Designing an antibody Fv against a methyltransferase DNA binding domain

The starting design is an antibody Fv that sits against a largely helical face of its target, a Microbacteriaceae protein containing a methylated-DNA-[protein]-cysteine S-methyltransferase DNA binding domain. Every structure and outcome here reflects a computed view of the interface, not a laboratory measurement.

Target sequence: MDEDFIEGVHAVVEGVPPGHVIAYSQVAALIGSRSARGVGRVMRYYGSALPWWRVVRSDGVVPAERAARAAAHYDAEGTPYTVTANGLRLGRAAFTD

Starting design: VH: EVQLQQSGPELVKPGASVKMSCKASGYNFLARQMHWVKQKPGQGLEWIGYINPAFDYTKYNEKFKGKATLTSDKSSSTAYMELSSLASEDSAVYYCARRGSGRRFDYWGQGTLVTVSA VL: NIMMTQSPSSLAVSAGEKVTMSCKSSQSLFSSLKKKNLLAWYQQKPGQSPKLLIYWASTRYSGVPDRFTGSGSGTDFTLTISSVQAEDLAVYYCHQSLIGYTFGGGTKLEIK

Predicted starting complex, target first:
């Protein structure tokens, strides 16, 4: 994986303000990237080193297997979310502009 | 080619403020952190802080909180640093530097000399 | 905060000699997530901006001559110049980026 791509993902994700989230596709767009899948791969390999809970799907859905850990971070940061049957969802108010 | 072009030297009086610029070209300005570094004449390098221009997110060395203010203008790919309440210890060359992979500073501006005259 | 100590503060050698300079950190610079020591070396020639020489303790940055060798791990790091050239007249700074960003005090290299 290209080092410049990895740095771009790190720089953007580290800069997402507490209390906000960004879509994988939006991270890719900000770095002029070819792939939201590549963003997901960087997040998978470096997840514990990055504020991984601030990077979500564009529909705001966080699946059940991550929901509890993500919610703890959202509660600490004041990020608004809704609990769902299958996890949680972040609404438009949580997304960066 | 990546370039960081800094504004020219400043001669200022104690108690005043100064705002300097660092214009970036040759890369995606929003995809990198811009860092600032102080160097007093004949002395070493001291990290001030950084800005993430995508969200105007900043972090500062505690020593420089209240002294330095970092901003950016996305449309001109320019980072700014303002130094307030200038004193003689603020006389230095100030560099902007881009963070690259591995958290290294791979490109540096030429420096802006600030001289605070009594 | 991580403190960085360089030694010696200055030295003078003849061209062609081997030079070794030390950088010590107050705590380990090894990142278990990156599997690297987040230690870099910068060269600053008179009147110029700093330039990156070495990152991850031992990896030469693009275009850096192979006479520059970084080594060490944890808290003890070394920059070696195997055969000093006249153009190597500079101050050399180590730098940690594991927790915040901290430069060492520098080692000034002069050529006799």
């Amino acid at each position: 994986m290209d080092e410049d791509f990895i740095e771009g993902v790190h720089a953007v994700v580290e800069g997402v303000p507490p209390g906000h989230v960004i879509a994988y596709s939006q991270v890719a767009a900000l770095i002029g990237s070819r792939s939201a899948r590549g963003v997901g791969r960087v997040m998978r390999y470096y997840g514990s080193a990055l504020p991984w809970w601030r990077v979500v799907r564009s529909d705001g859905v966080v699946p059940a297997e991550r929901a509890a850990r993500a919610a703890a971070h959202y509660d600490a940061e004041g990020t608004p979310y809704t609990v769902t049957a299958n996890g949680l969802r972040l609404g438009r108010a949580a997304f960066t502009d | 080619e990546v370039q960081l072009q800094q504004s020219g030297p400043e001669l200022v009086k104690p108690g005043a403020s100064v705002k300097m610029s660092c214009k970036a070209s040759g890369y995606n300005f929003l995809a990198r952190q811009m860092h600032w570094v102080k160097q007093k004449p004949g002395q070493g390098l001291e990290w001030i802080g950084y800005i993430n221009p995508a969200f105007d997110y900043t972090k500062y060395n505690e020593k420089f909180k209240g002294k330095a203010t970092l901003t950016s203008d996305k449309s001109s790919s320019t980072a700014y640093m303002e130094l307030s309440s200038l004193a003689s210890e603020d006389s230095a060359v100030y560099y902007c530097a881009r963070r690259g992979s591995g958290r290294r500073f791979d490109y540096w501006g030429q420096g802006t000399l600030v001289t605070v005259s009594a | 905060n991580i403190m960085m100590t360089q030694s010696p503060s200055s030295l003078a050698v003849s061209a062609g000699e081997k030079v070794t300079m030390s950088c010590k950190s107050s705590q380990s610079l090894f990142s278990s997530l990156k599997k690297k020591n987040l230690l870099a070396w910068y060269q600053q020639k008179p009147g110029q901006s700093p330039k990156l020489l070495i990152y991850w303790a031992s990896t030469r940055y693009s275009g850096v001559p192979d006479r520059f060798t970084g080594s060490g791990s944890g808290t003890d790091f070394t920059l070696t110049i195997s055969s000093v050239q006249a153009e190597d007249l500079a101050v050399y700074y180590c730098h940690q980026s594991l927790i915040g960003y901290t430069f060492g005090g520098g080692t000034k290299l002069e050529i006799k």

Numbering is sequential along each chain, and binder residues are marked VH or VL. On the polar side of the site, VH R32, R99, R103 and R104 form salt bridges with an acidic strip made of target E3, D4, E7 and E14. Nearby, VH F55 rests in a mostly nonpolar patch around target V12, V16 and P17, while VL L33 lies against target S48 and A49.

1. The first mutant is VL K34Y/S97A. VL K34 in CDR-L1 only grazes target H10 and Y46, and VL S97 in CDR-L3 has no stable contact. Predicted affinity rises relative to the start, and this becomes the current lead. VL Y34 lies against both target rings and hydrogen bonds to H10, while VL A97 makes no contact. The aromatic fit is the likelier cause, though neither mutation is tested alone.

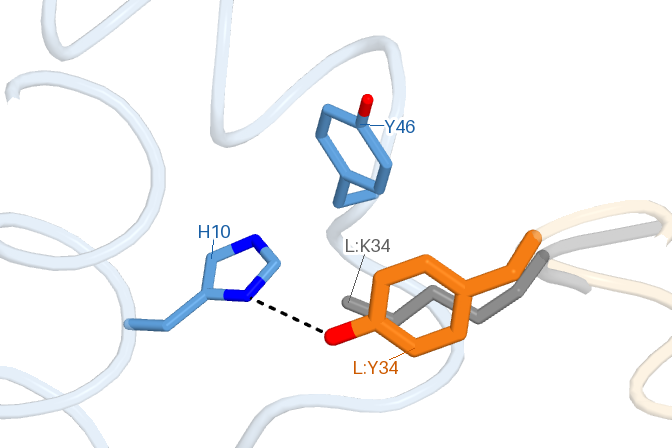
VL K34Y beside target H10 and Y46, with the old side chain gray, the new one orange and target residues blue. In every panel, a dashed line is a polar contact in that particular model; the discussion ignores those that don't recur across predictions.

2. VH R32Y replaces a CDR-H1 arginine that lies along target E7 and holds target D4 by a salt bridge and a hydrogen bond to its backbone. The mutant is predicted to bind far less strongly. No reliable pose emerges, but a neutral ring cannot supply the charge pairing, which may explain the loss.

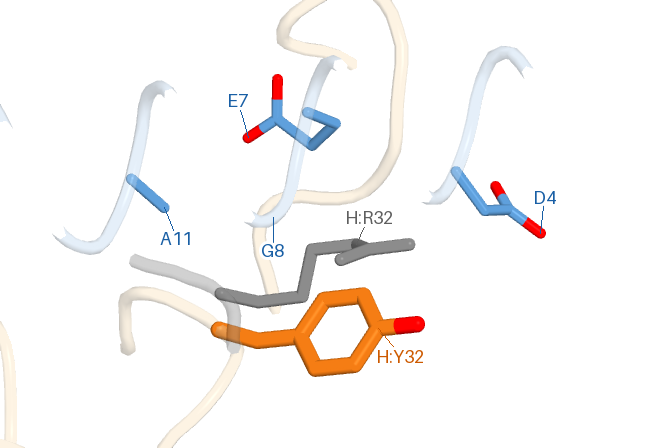
VH R32Y with target D4, E7, G8 and A11.

3. VH R32T puts a short polar residue in place of the same partner of target D4 and E7. The computed effect on binding is strongly unfavorable. Threonine just brushes target A11, and VH Q33 and N52 lose their hydrogen bonds despite some new packing elsewhere. The position seems to need reach combined with positive charge.

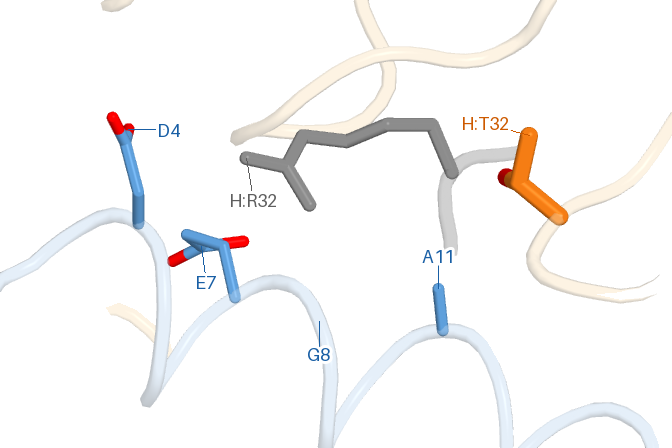
VH R32T with target D4, E7, G8 and A11.

4. VH F55Y adds a hydroxyl to the CDR-H2 ring nestled among target V12, G15, V16, P17, I22, L30 and T96. Predicted affinity falls sharply. Tyrosine stays in the patch but loses target P17 and T96. Probably this snug, greasy site has trouble accommodating a polar group.

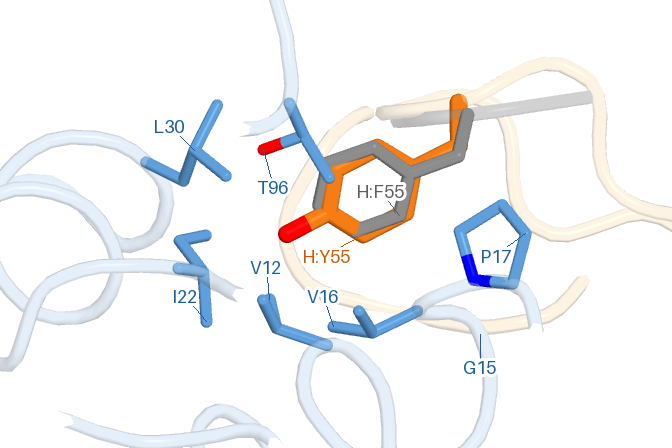
VH F55Y among target V12, G15, V16, P17, I22, L30 and T96.

5. VL L33R changes a CDR-L1 leucine that touches target Y46 and A49 in the current lead. The mutant is expected to bind about as strongly, and it is not kept. Arginine pairs with target E14 and meets target A49 and L50, but the VH R104 salt bridge and VL Y34 hydrogen bond disappear. Gains and losses plausibly cancel.

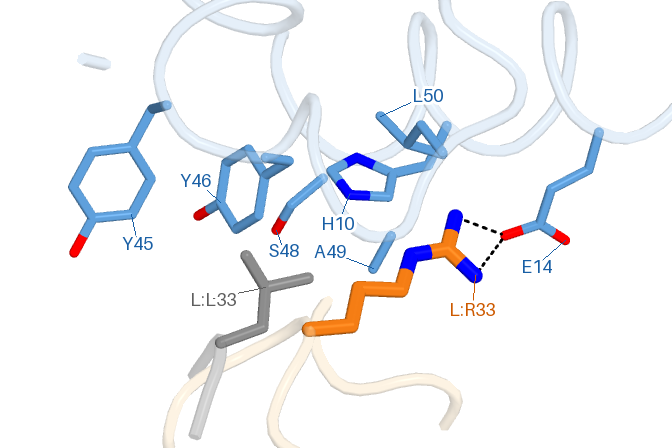
VL L33R with nearby target residues, including E14, Y46, A49 and L50.

6. VH A31G/P53I alters two loops. VH A31 in CDR-H1 rests on target I31, while VH P53 in CDR-H2 has no lasting contact. The predicted effect is favorable, and both mutations join the current lead. VH G31 skims the surface, VH I53 stays out of contact, and VH N28 now meets target I31. The loops may settle differently without the methyl group and the rigid proline, but the credit cannot be divided.

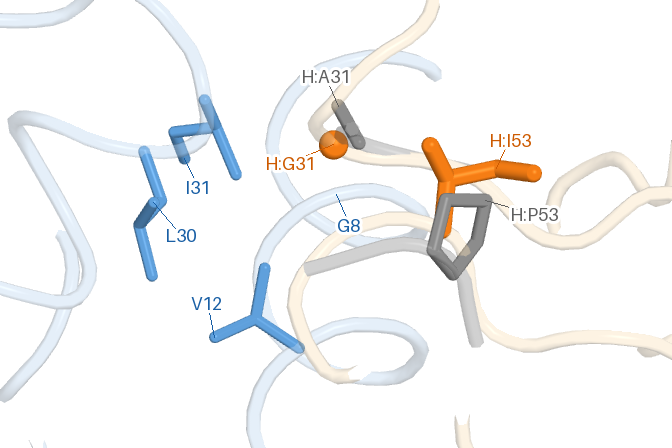
VH A31G/P53I with target G8, V12, L30 and I31.

7. Next comes VH L30P/VL G100D. VH L30 in CDR-H1 leans on the target's own L30, and VL G100 in CDR-L3 has no regular partner. Modelled affinity stays roughly level, so neither is kept. Proline makes only faint contact with target L30, the aspartate finds no partner, and VH N28 picks up target G32. The leucine's packing appears dispensable.

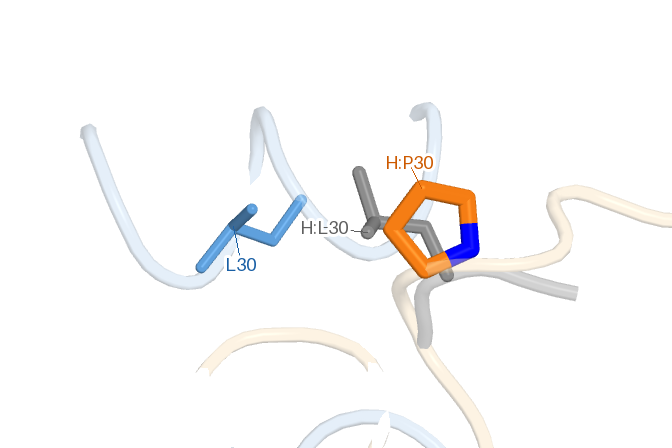
VH L30P beside target L30.

8. VH Q33D replaces a CDR-H1 glutamine that touches target A11 and hydrogen bonds to target E14. The mutant is predicted to bind less strongly. Aspartate loses the hydrogen bond and scarcely reaches target A11. It is shorter, lacks the amide donor and brings negative charge toward an acidic surface, all plausible costs.

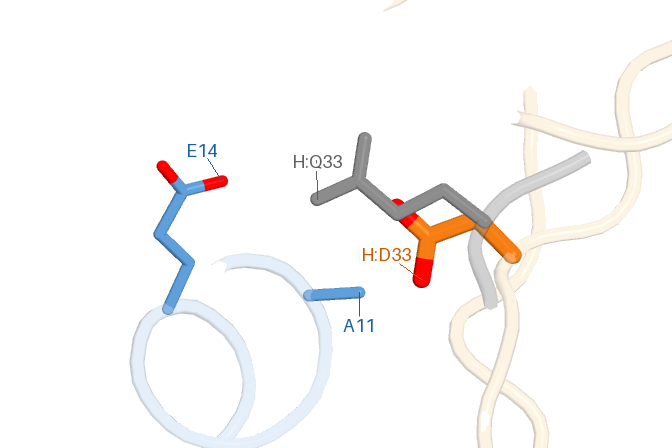
VH Q33D with target A11 and E14.

9. VH L30P now comes alone, again removing the leucine that meets target L30. Its computed effect on binding is essentially nil, and the current lead stands. Proline keeps only a light touch, while VH N28 gains target G32 and VL Y55 gains target E3. This supports reading the position as tolerant.

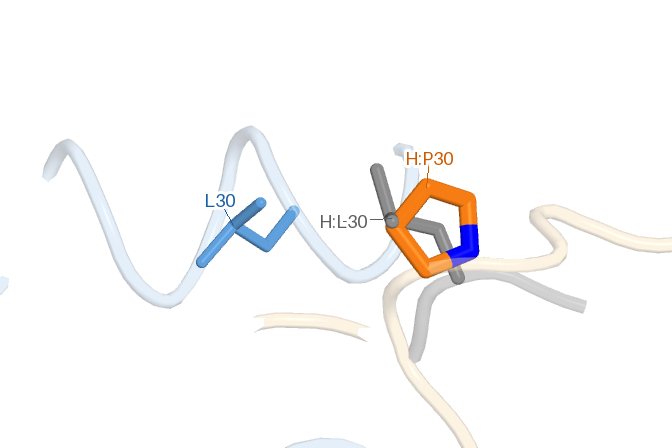
The single mutation VH L30P beside target L30.

10. VH G31E/F55Y changes both the glycine skimming target G8, A11, V12, L30 and I31 and the phenylalanine in the nonpolar patch. Predicted affinity drops steeply, and the complex has no dependable pose. Glutamate may crowd a close approach, but VH F55Y was already very costly alone, so the glutamate's share is unknown.

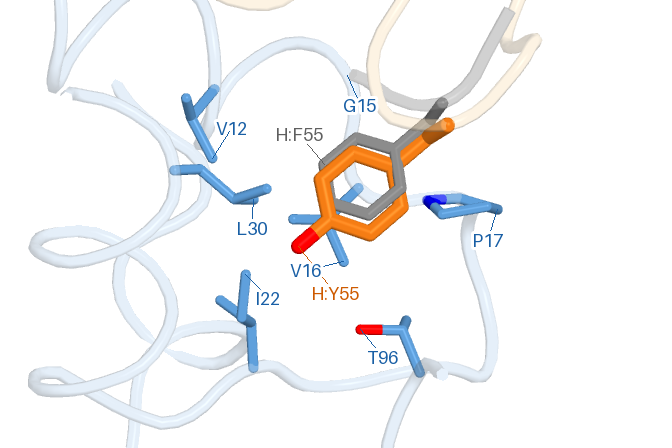
VH F55Y with target residues including V12, V16, P17 and T96.

11. VL L38Y enlarges a CDR-L1 residue with no persistent target contact. The mutant is predicted to bind more strongly and becomes the current lead. Tyrosine makes no steady contact either. Elsewhere, VL Y55 gains packing against target E3, and VH R103 loses its salt bridge to target E14. The contacts do not explain the gain, which may be indirect.

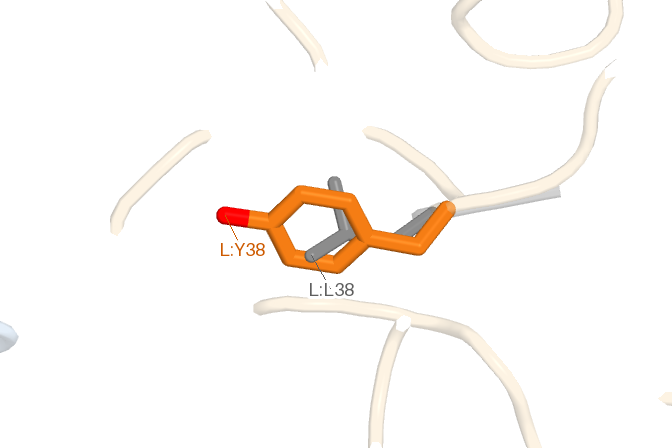
VL L38Y, with no target residue close enough to draw.

12. VH R99K swaps the CDR-H3 arginine that bridges target E7 and E14 for another cation. The predicted effect is severely unfavorable, with no trustworthy pose to inspect. Charge alone seems insufficient: arginine's broad guanidinium group can probably engage two carboxylates in a way that lysine's single amine cannot.

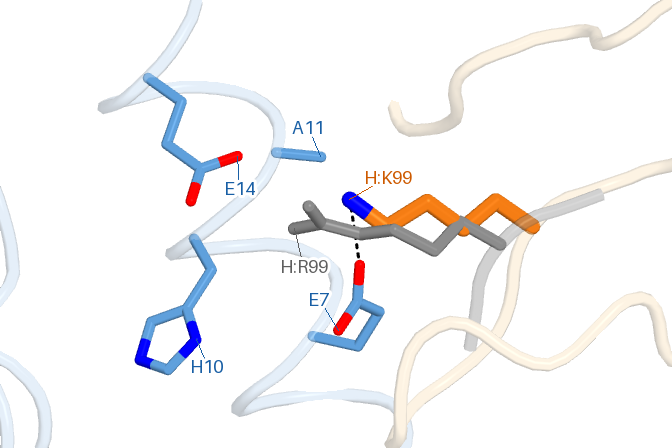
VH R99K with target E7, H10, A11 and E14.

13. VH Y57R replaces a CDR-H2 tyrosine that rests only on target G15. Predicted affinity rises, and the mutation enters the current lead. Arginine hydrogen bonds to the backbone of target G15 and V16 and lies against target P17. VH G31 also gains a backbone hydrogen bond with target L30. These bonds apparently outweigh the nearby positive charge of target R54 and the lost contact between VH F55 and target L30.

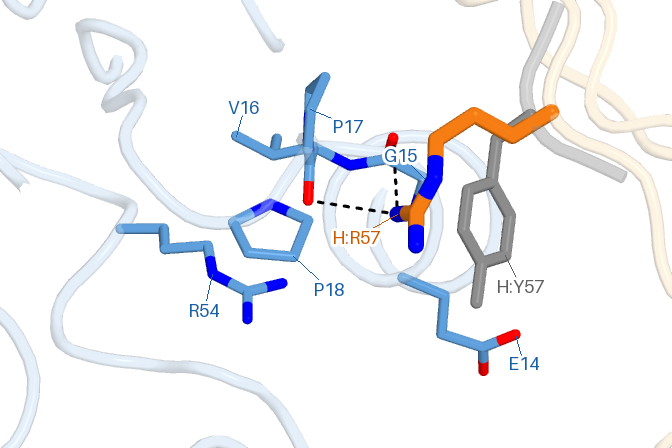
VH Y57R with target E14 through P18 and R54.

14. VH R99N puts a short neutral amide in place of the arginine spanning target E7 and E14. The mutant is expected to bind far more weakly, and no convincing pose is found. Together with the lysine result, this suggests a need for arginine's length and shape as well as its charge.

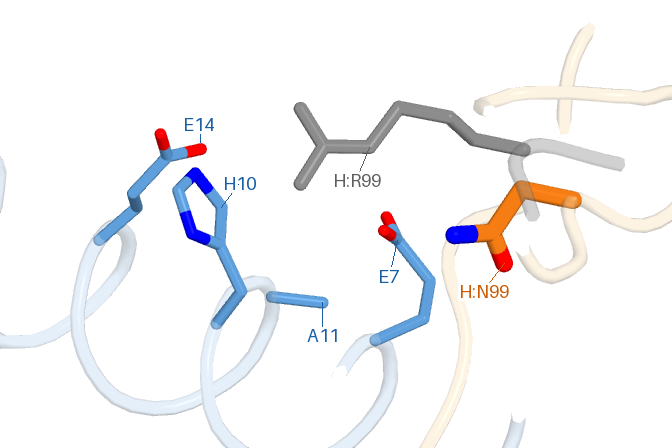
VH R99N with target E7, H10, A11 and E14.

15. VH R32K/G100S changes the arginine paired with target D4 and a CDR-H3 glycine that grazes target E7. The modelled effect on binding is unfavorable. Both new residues keep their predecessors' contacts, yet VH G31 loses its backbone hydrogen bond, and VH A54 and R99 lose packing. A small shift of the interface seems likely, and either mutation could cause it.

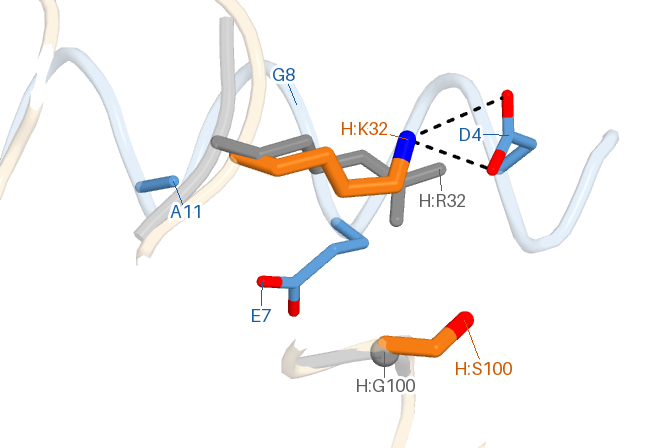
VH R32K/G100S with target D4, E7, G8 and A11.

16. VH G100V changes only that glycine beside target E7. Predicted affinity falls relative to the current lead. Valine makes glancing contact with target D4 and E7. VH S101 gains a backbone hydrogen bond, but VL Y34 loses packing against target H10 and VL Y55 loses a hydrogen bond to target E3. The loop may need glycine's small size or flexibility.

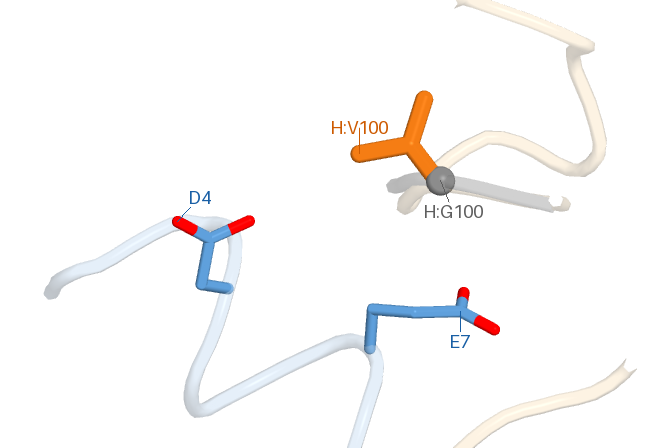
VH G100V with target D4 and E7.

The best design overall is mutant 13, which carries VH A31G/P53I/Y57R and VL K34Y/L38Y/S97A. Its interface is modelled with confidence, and it is predicted to bind far better than the start.

Final design: VH: EVQLQQSGPELVKPGASVKMSCKASGYNFLGRQMHWVKQKPGQGLEWIGYINIAFDRTKYNEKFKGKATLTSDKSSSTAYMELSSLASEDSAVYYCARRGSGRRFDYWGQGTLVTVSA VL: NIMMTQSPSSLAVSAGEKVTMSCKSSQSLFSSLYKKNYLAWYQQKPGQSPKLLIYWASTRYSGVPDRFTGSGSGTDFTLTISSVQAEDLAVYYCHQALIGYTFGGGTKLEIK

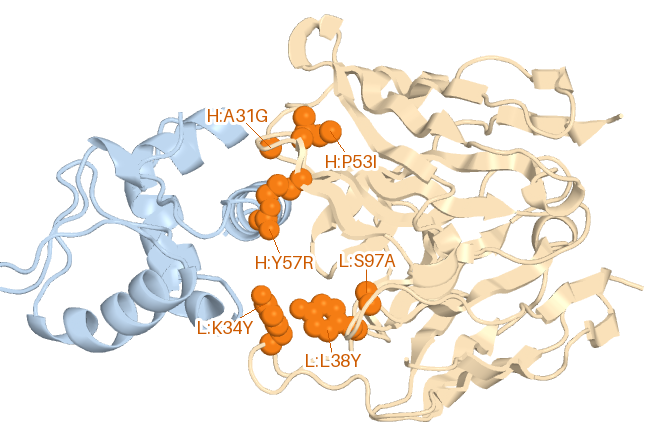
The whole final complex, with the target pale blue, the binder pale orange and side chains that differ from the start as orange spheres.

For this target, the predictions favor arginines facing the acidic helix: VH R32 for target D4, and VH R99 for target E7 and E14, supported by the neutral hydrogen bond donor VH Q33. They favor phenylalanine at VH 55 for the nonpolar patch, and arginine at VH 57 for the backbone of the adjoining target loop. Tyrosine at VL 38 helps without steady contact. Tyrosine at VL 34, against target H10 and Y46, and glycine at VH 31 also look suitable, although each arrives with a second mutation.

VH 30 and VL 33 tolerate the changes tried without predicted gain. The predictions argue against replacing VH R32 or R99 (at VH 99, even with lysine), adding a hydroxyl at VH 55, placing an acid at VH 33, or putting a branched side chain at VH 100.